Antibody mutations against an AsnC/Lrp ligand-binding domain

This site asked an antibody to bind a largely polar surface, where helices carry charged and amide side chains and neighbouring loops offer a little exposed hydrocarbon. Polar groups are already well served by water, so a binder that covers them has to replace the hydrogen bonds they give up. The target was an AsnC/Lrp ligand-binding domain-containing transcription regulator from Actinomycetes, and the sequence may represent one domain of it.

Target sequence: MIRGFYTDLDPVAVGLPLQAMIAVNLQSSARGRIRNFIQQIRRKPQVMDVYFLAGPDDFILHVAARDTEDLRSFVVENLNADADVAGTQTSLIFEHLRGAAPL

Starting antibody Fv: VH: EVQLVQSGAEVKKPGASVKVSCKASGYSILNHYIHWVRQAPGQGLEWIGGISPFNGKAVYRRKFQGRVTMTADTSTSTVYMELSSLRSEDTAVYYCAREHKGGKFDVWGQGTLVTVSS VL: DVQVTQSPSSLSASVGDRVTITCRSSQSIDDDDYFNSLSWYLHKPGKAPQLLIYEISERASGVPDRFSGSGSGTDFTLTISSLQPEDFATYYCMQYYGDIPTFGQGTKVEIK

The predicted pose of the binder on its target:
Amino acid sequence: MIRGFYTDLDPVAVGLPLQAMIAVNLQSSARGRIRNFIQQIRRKPQVMDVYFLAGPDDFILHVAARDTEDLRSFVVENLNADADVAGTQTSLIFEHLRGAAPL
Amino acid sequence: EVQLVQSGAEVKKPGASVKVSCKASGYSILNHYIHWVRQAPGQGLEWIGGISPFNGKAVYRRKFQGRVTMTADTSTSTVYMELSSLRSEDTAVYYCAREHKGGKFDVWGQGTLVTVSS
Amino acid sequence: DVQVTQSPSSLSASVGDRVTITCRSSQSIDDDDYFNSLSWYLHKPGKAPQLLIYEISERASGVPDRFSGSGSGTDFTLTISSLQPEDFATYYCMQYYGDIPTFGQGTKVEIK
């Protein structure tokens, strides 16, 4: 069954050549604010997707940035500076390839 | 020190346009929305719209849709608000403000008086 | 469209008084589907607005202890426990819902 068709935008073509996955862990005391955190981070223009996880990390953020300083500034100001964030781990995406059966 | 410094006062005739600038310093403008808020004489604060300097995307209050344009120049760390088809009721002090975590407007520009008179 | 209403529109009080300003919104803060936040601002003639309280009850940096915020649902309160001469100003609540902030109409606090 076909679930739909979509346009695959190239971040480099729109001036965002750098992509990363950022694993985020929240402080245990932030439990009552988890939904507000999700809604706030989704509003950030660098954030392409948010994945709420089962397992050792709470979230993975898929972000796009203009360069490494833009990415570092995003992590520092939006994540490390947030008292509700216990830690982050950033993994640069060198290449993103879609699988043969997307969706 | 984080600062927002706005352009000077303007006097305009009805039907003209005005473009107010807001220059940011002390932080990276790419990580924060900038909002525009005005106060007409005898009135309260009124939100006009906001822009992300990161991607230039703006959201406007419906009342201003079609008359307001917000833009950003990241190379000069400056945001602009242009309001067209000016009317006498657009006479106000216009403020820019930085949005920070929690949806708070933590830093404000000094304000720009725009006077619209015949 | 979110509507935000403050009460009273103005008040007069003496230095040392406890002052209470209320803010009512047509949109509950308990809606988890969108970003939702409530903040308070002070505005004096000829000066830029100043943040006092964010996220209902958190004091901004440098804001004195006499300012406190509380509330839930659609009803919120700013309290000044002991009014000082510098607190003469107009106070605004603002609800941020989704992508749209909405200011209340303001409450003018006059000393004496």

The structures and binding effects below, however reasonable they look, were computed rather than measured. Antibody residues carry HC (heavy chain) or LC (light chain), and residues without either label belong to the target. Numbering is sequential along each chain and follows no antibody scheme. Each mutant was made from, and compared with, the incumbent, meaning the best design up to that point.

1. LC F35I replaced a CDR-L1 phenylalanine that lay against target Q39, Q40 and R43. Predicted affinity decreased, and the starting design remained the incumbent. No reliable bound structure emerged, so the reason is an inference: a flat ring can cover the methylene groups of several long polar side chains, and a shorter, branched isoleucine probably could not.

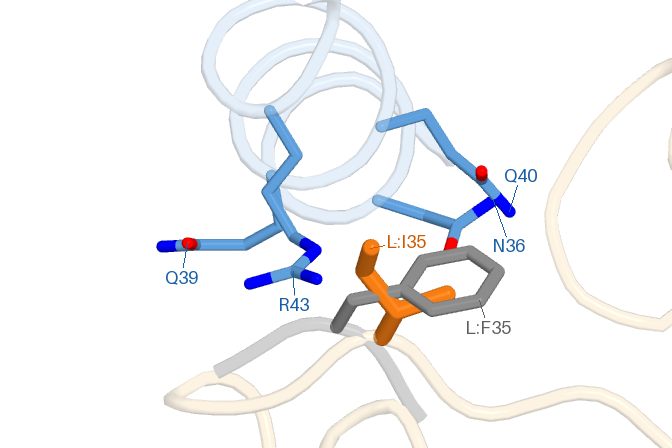
LC F35I beside target N36, Q39, Q40 and R43, with the old side chain in gray, the new one in orange and target residues in blue. Throughout, dashed lines are the polar contacts of just the one model drawn; a bond that most other predictions lack is treated as absent in the text.

2. HC F54I + LC N36L changed a CDR-H2 ring that rested on target L16, P45 and Q46, along with a CDR-L1 asparagine that grazed the target's own N36. By the model, this mutant was less likely to bind. Its position on the target was uncertain. Poorer coverage of the nonpolar L16 and P45 patch is plausible, although the effects of the two mutations cannot be separated.

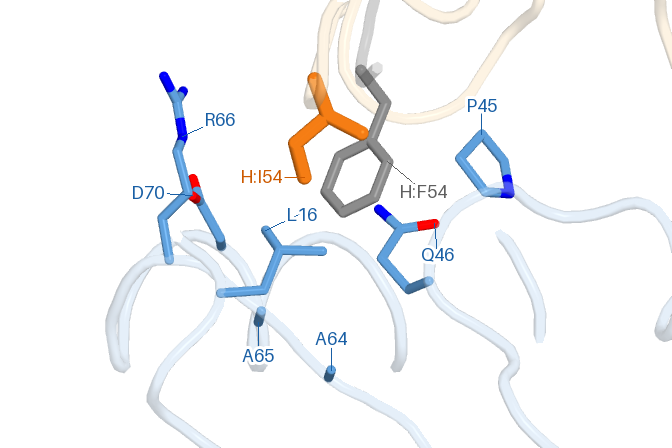
HC F54I with target L16, P45 and Q46 among the surrounding residues.

3. HC F54D + HC N55G put an acid in place of the ring covering L16, P45 and Q46, and removed a neighbouring side chain that only brushed P45. The pair lowered predicted affinity and gave no dependable complex. Aspartate is costly to bury against hydrocarbon and glycine can loosen a loop, so either could have contributed.

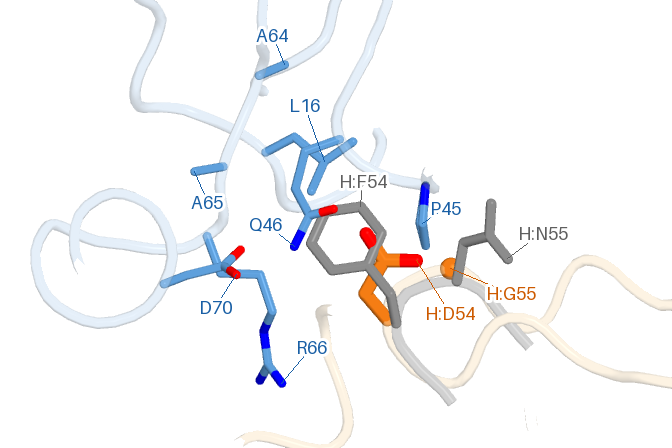
HC F54D + HC N55G near target L16, P45, Q46 and A64.

4. LC D32L + LC D33G removed two CDR-L1 acids. LC D32 had leaned on target R35, formed a salt bridge with it and made a backbone hydrogen bond to Q39, while LC D33 scarcely reached Q39. Binding became less likely in the model. The new contacts could not be established, but leucine cannot pair with a charge, and glycine may have made the loop harder to hold in shape.

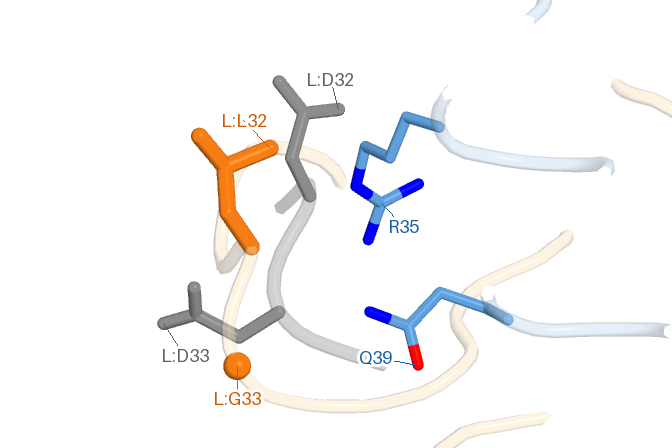
LC D32L + LC D33G with target R35 and Q39.

5. LC E55H altered a CDR-L2 glutamate that had only marginal contact with target Q40. Predicted affinity fell. There was no trustworthy structure to inspect, and so faint a starting contact does not explain the result.

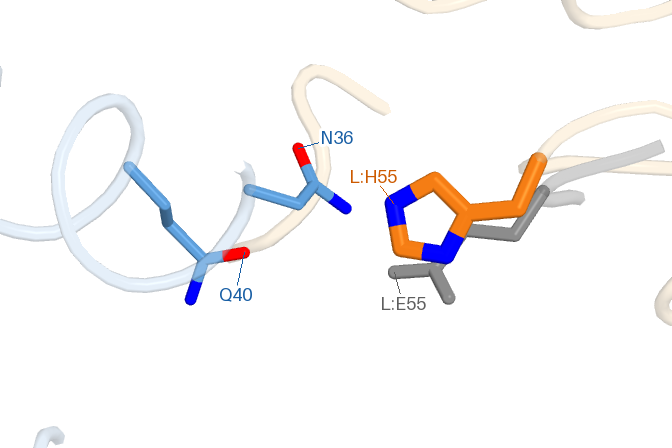
LC E55H next to target N36 and Q40.

6. LC Y96W enlarged a CDR-L3 aromatic that both hydrogen-bonded to target R43 and lay against it. Predicted affinity was essentially unchanged, and the mutation was not kept. Tryptophan stayed against R43 without the hydrogen bond. Elsewhere, HC S28 gained a backbone hydrogen bond to E77, and HC T74 lost its bond to R66. The tyrosine's hydrogen bond therefore looked dispensable, perhaps because HC E99 and LC D99 already supplied R43 with salt bridges.

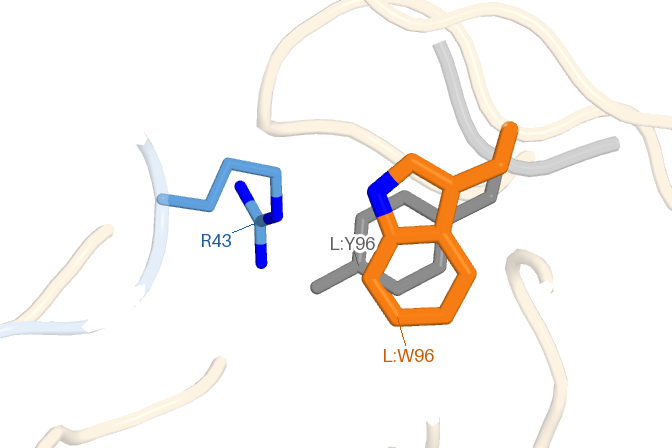
LC Y96W alongside target R43.

7. LC Y34D + LC F35Y changed a tyrosine at the fringe of target Q39 and added a hydroxyl to the ring lying across Q39, Q40 and R43. The model rated the mutant less likely to bind and could not place it reliably. The hydroxyl might have been buried without a partner, or another acid might have disturbed an already acidic loop. Neither mutation was tried alone.

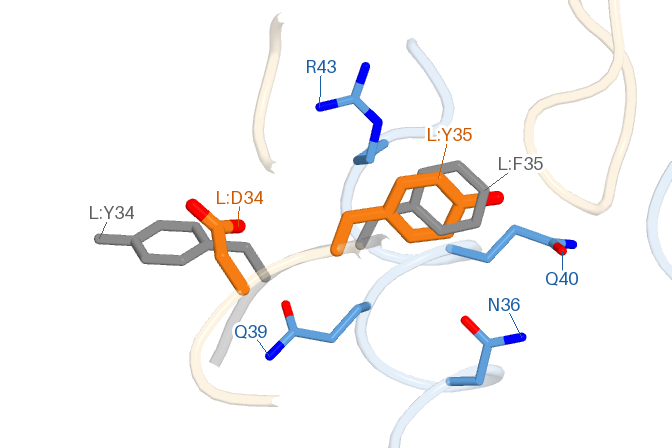
LC Y34D + LC F35Y with target N36, Q39, Q40 and R43.

8. HC K101L + LC F35V replaced a CDR-H3 lysine that touched and salt-bridged target D82, together with the ring over Q39, Q40 and R43. Predicted affinity went down, leaving the starting design in place. No clear binding geometry emerged. Since isoleucine alone had been unfavourable at LC position 35, the still smaller valine was a reasonable suspect, and the effect of HC K101L remained unknown.

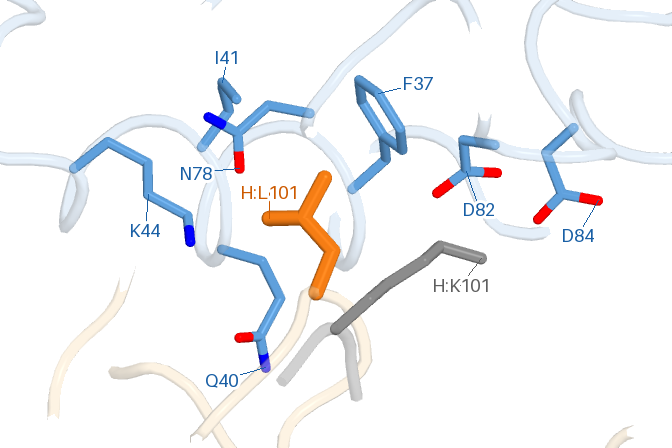
HC K101L among target Q40, K44, N78, D82 and D84.

9. LC Y96L put an aliphatic side chain where tyrosine had contacted and hydrogen-bonded to target R43. Predicted affinity increased, and this mutant became the incumbent. Leucine still touched R43, but the antibody shifted on the target. HC H32 switched its hydrogen bond from E77 to K44, backbone bonds formed from HC H100 to K44 and from HC S28 to E77, and HC K101 left D82, losing that salt bridge. Because tryptophan had made little difference here, leucine's smaller size may have let the whole interface settle more favourably.

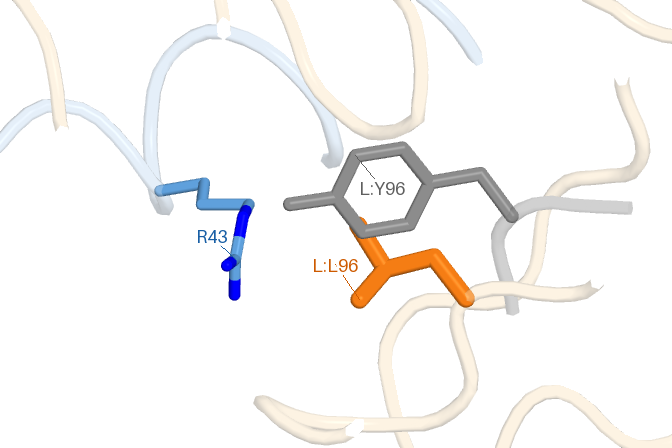
LC Y96L alongside target R43.

10. HC L30I + LC P101V combined mutations in CDR-H1 and CDR-L3. In the incumbent, HC L30 made a backbone hydrogen bond to target Q46 and sat against R66 and D70, whereas LC P101 had no persistent target contact. The mutant was more likely to bind, by the model, and both mutations were carried forward. HC I30 kept Q46 and D70 but no longer rested on R66, LC V101 made no lasting contact either, and HC N31 gained a backbone hydrogen bond to K44. A subtle change in loop shape is a possible reason, with neither mutation singled out.

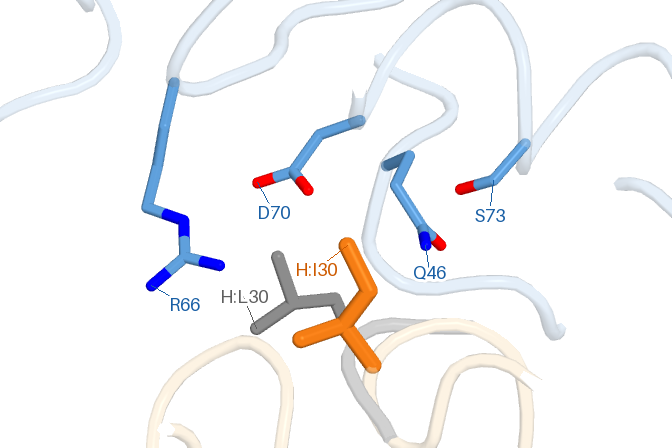
HC L30I with target Q46, R66, D70 and S73.

11. HC S28N + HC K101I changed a CDR-H1 serine with a backbone hydrogen bond to target E77, and the CDR-H3 lysine, which by now rested on Q40. Predicted affinity rose, making this the new incumbent. HC N28 kept the E77 bond, added hydrogen bonds to D70 and S73, and fitted against S73. HC I101 nestled against N78, A81 and D82. Around them, HC N31 gained a backbone bond to N78, HC H32 returned from K44 to E77, HC N55 took over from HC Y33 against P45, and HC T74 lost its bond to R66. The longer amide probably reached partners that serine could not, while isoleucine may have suited the surface around A81. How the gain divided between them is unknown.

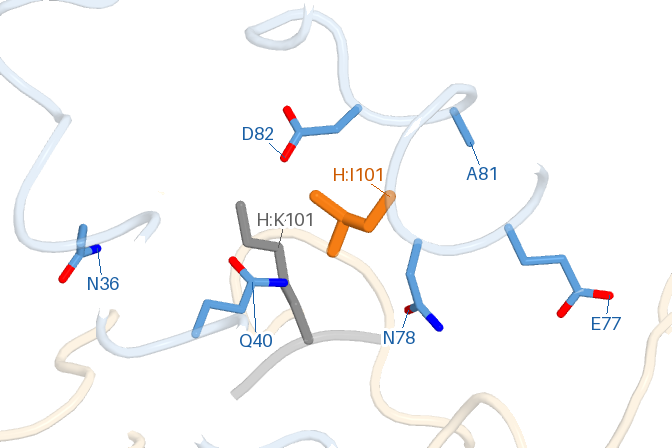
HC K101I near target Q40, N78, A81 and D82.

12. LC N36S shortened the CDR-L1 asparagine that skimmed target N36. The model found binding about as likely as before, so the incumbent stayed. Serine made a similarly faint contact, and LC D33 lost a backbone hydrogen bond to Q39. This edge of the interface apparently tolerated a smaller polar residue.

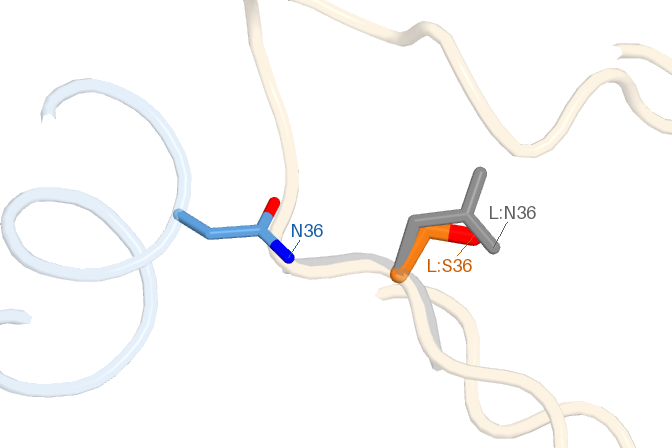
LC N36S opposite the target's N36.

13. HC N55W introduced a bulky indole where a CDR-H2 asparagine lay against target P45. Predicted affinity decreased sharply. Tryptophan reached L16 and A64 and hydrogen-bonded to the P45 backbone, but the antibody moved. Although HC Y33 picked up P45 and HC I101 picked up Q40, HC N28 no longer pressed against S73, and HC N31 lost both its close fit to E77 and its backbone bond to N78. The likely lesson is that attractive local contacts came at the cost of displacing CDR-H1.

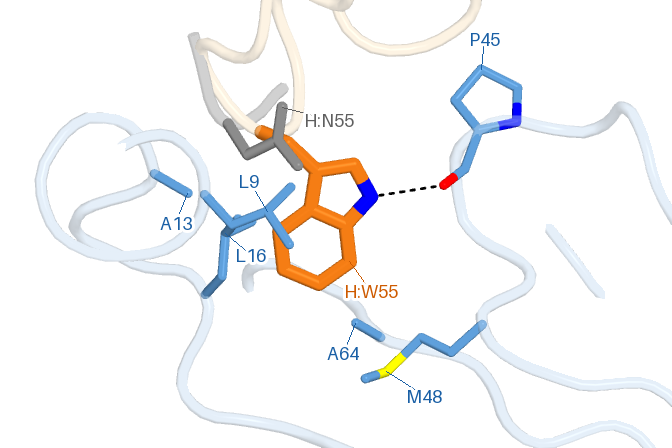
HC N55W near target L16, P45 and A64, with the previous antibody superimposed on the new pose.

14. HC F54S + LC L96S put serine in place of the ring on target L16, P45 and Q46, and of a leucine that by then only just reached R43. By the model, the mutant was far less likely to bind. HC S54 merely grazed P45, LC S96 had no lasting target contact, and HC N31 lost its backbone bond to N78. Uncovering the nonpolar patch would fit the other losses seen at HC position 54, although every mutation there came with a second one.

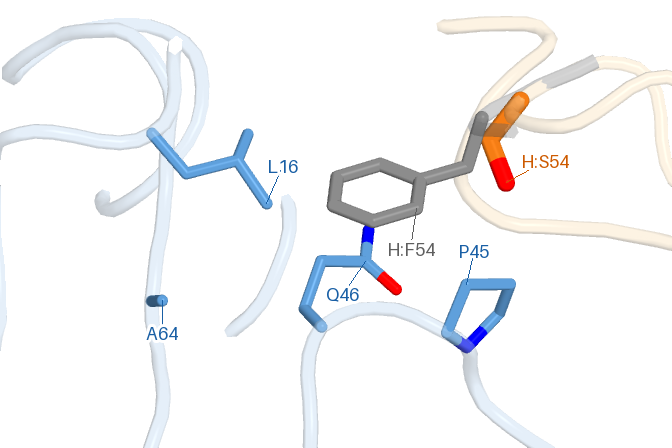
HC F54S with target L16, P45, Q46 and A64.

15. HC Y27K + HC I30L replaced a CDR-H1 tyrosine in light contact with target E77, and restored leucine where isoleucine touched D70 and made a backbone bond to Q46. A large decrease in predicted affinity followed. HC K27 made no sustained target contact, and HC L30 only brushed R66. HC N28 lost its hold on D70 and S73, though HC N31 gained a hydrogen bond to N78. One or both of the replaced residues probably supported the loop shape that presented HC N28 to the target.

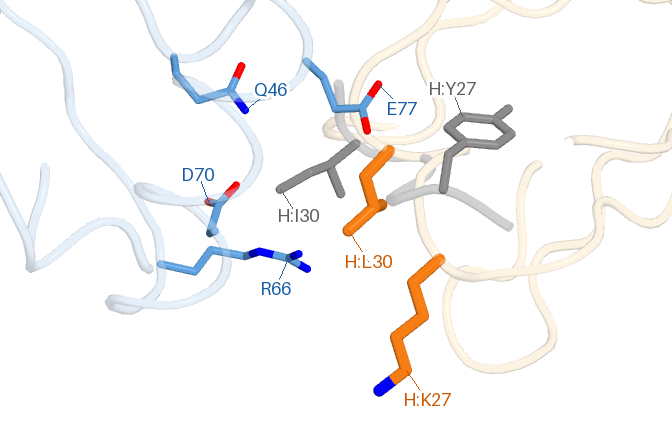
HC Y27K + HC I30L with target Q46, R66, D70 and E77.

16. LC D32E lengthened an acid that lay against target R35 and made a backbone hydrogen bond to Q39, its earlier salt bridge no longer present. Predicted affinity held about level, and the incumbent was retained. Glutamate preserved both contacts, while LC E55 came near the like-charged D84. The extra methylene seemed to be accommodated without adding anything useful.

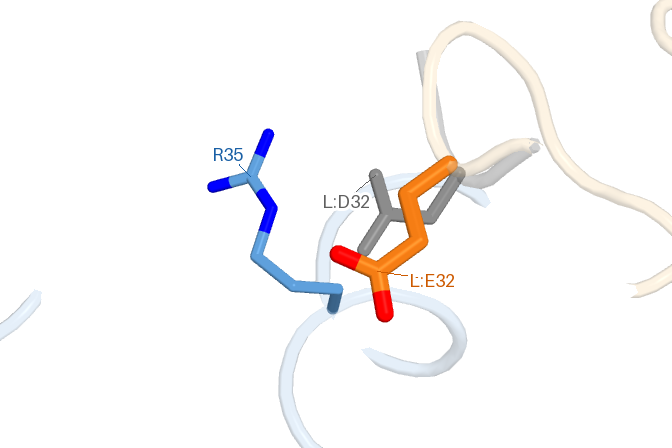
LC D32E beside target R35.

17. LC Y34Q exchanged the CDR-L1 tyrosine at the edge of target Q39 for an amide. The mutant was about equally likely to bind in the model and was not adopted. Glutamine touched Q39 just as lightly, suggesting that this ring contributed little to the interface.

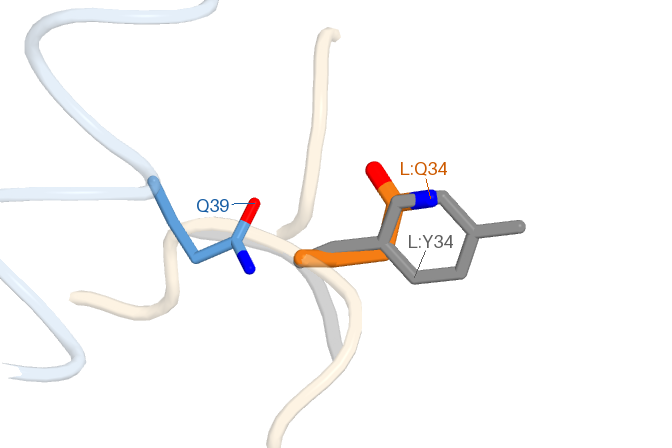
LC Y34Q beside target Q39.

18. LC D33S + LC F35R changed an aspartate with a backbone hydrogen bond to target Q39, and the phenylalanine now spanning N36, Q39, Q40 and R43. Predicted affinity dropped steeply. LC S33 kept only a glancing contact with Q39. LC R35 still lay along Q39, Q40 and R43, but brought its positive charge close to R43. LC E55 also approached the like-charged D84, and HC Y33 replaced HC N55 against P45. Repulsion at R43 is a plausible cause, though the lost Q39 bond may have mattered too.

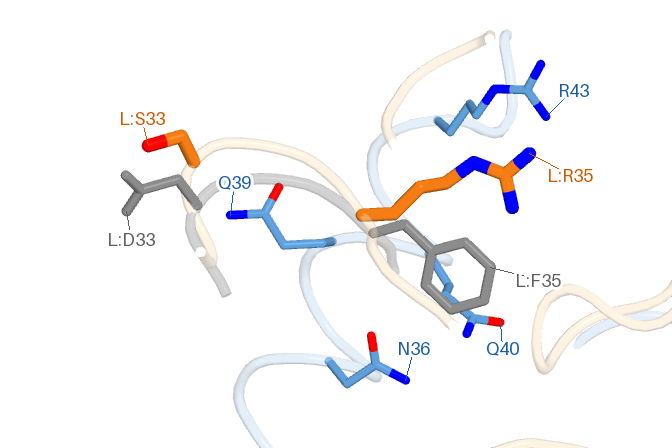
LC D33S + LC F35R with target N36, Q39, Q40 and R43.

The best design overall was mutant 11, which carried HC S28N + HC L30I + HC K101I + LC Y96L + LC P101V. By the model it was far more likely to bind than the starting antibody, and its interface was predicted with confidence.

Final design: VH: EVQLVQSGAEVKKPGASVKVSCKASGYNIINHYIHWVRQAPGQGLEWIGGISPFNGKAVYRRKFQGRVTMTADTSTSTVYMELSSLRSEDTAVYYCAREHIGGKFDVWGQGTLVTVSS VL: DVQVTQSPSSLSASVGDRVTITCRSSQSIDDDDYFNSLSWYLHKPGKAPQLLIYEISERASGVPDRFSGSGSGTDFTLTISSLQPEDFATYYCMQLYGDIVTFGQGTKVEIK

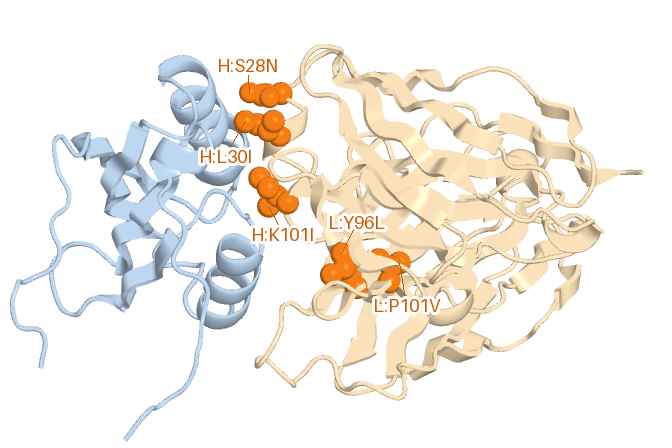
The whole final complex, with the target in pale blue, the antibody in pale orange and side chains that differ from the start as orange spheres.

For this target, the predictions favoured surrounding R43 with complementary chemistry: acids at HC E99 and LC D99, a backbone hydrogen bond from LC G98, and aromatic rings at HC Y33 and LC F35. They also favoured a polar CDR-H1, in which HC N28, HC N31 and HC H32 between them hydrogen-bonded to Q46, D70, S73 and E77, possibly braced by HC Y27 and HC I30. Nonpolar contact came from HC F54 over L16 and P45, and from HC I101 near A81. Several of these preferences rest on modelled contacts or paired mutations, whereas the advantage of leucine over tyrosine at LC position 96 was seen in isolation.

LC D32E, LC Y34Q and LC N36S were tolerated without predicted gain. The model disfavoured histidine at LC position 55, tryptophan at HC position 55, and every mutant that gave up HC F54 or LC F35, including the one that put a positive charge beside R43. On these predictions, a binder should keep both rings, keep acids around R43, and avoid added bulk that pulls CDR-H1 away from its polar partners.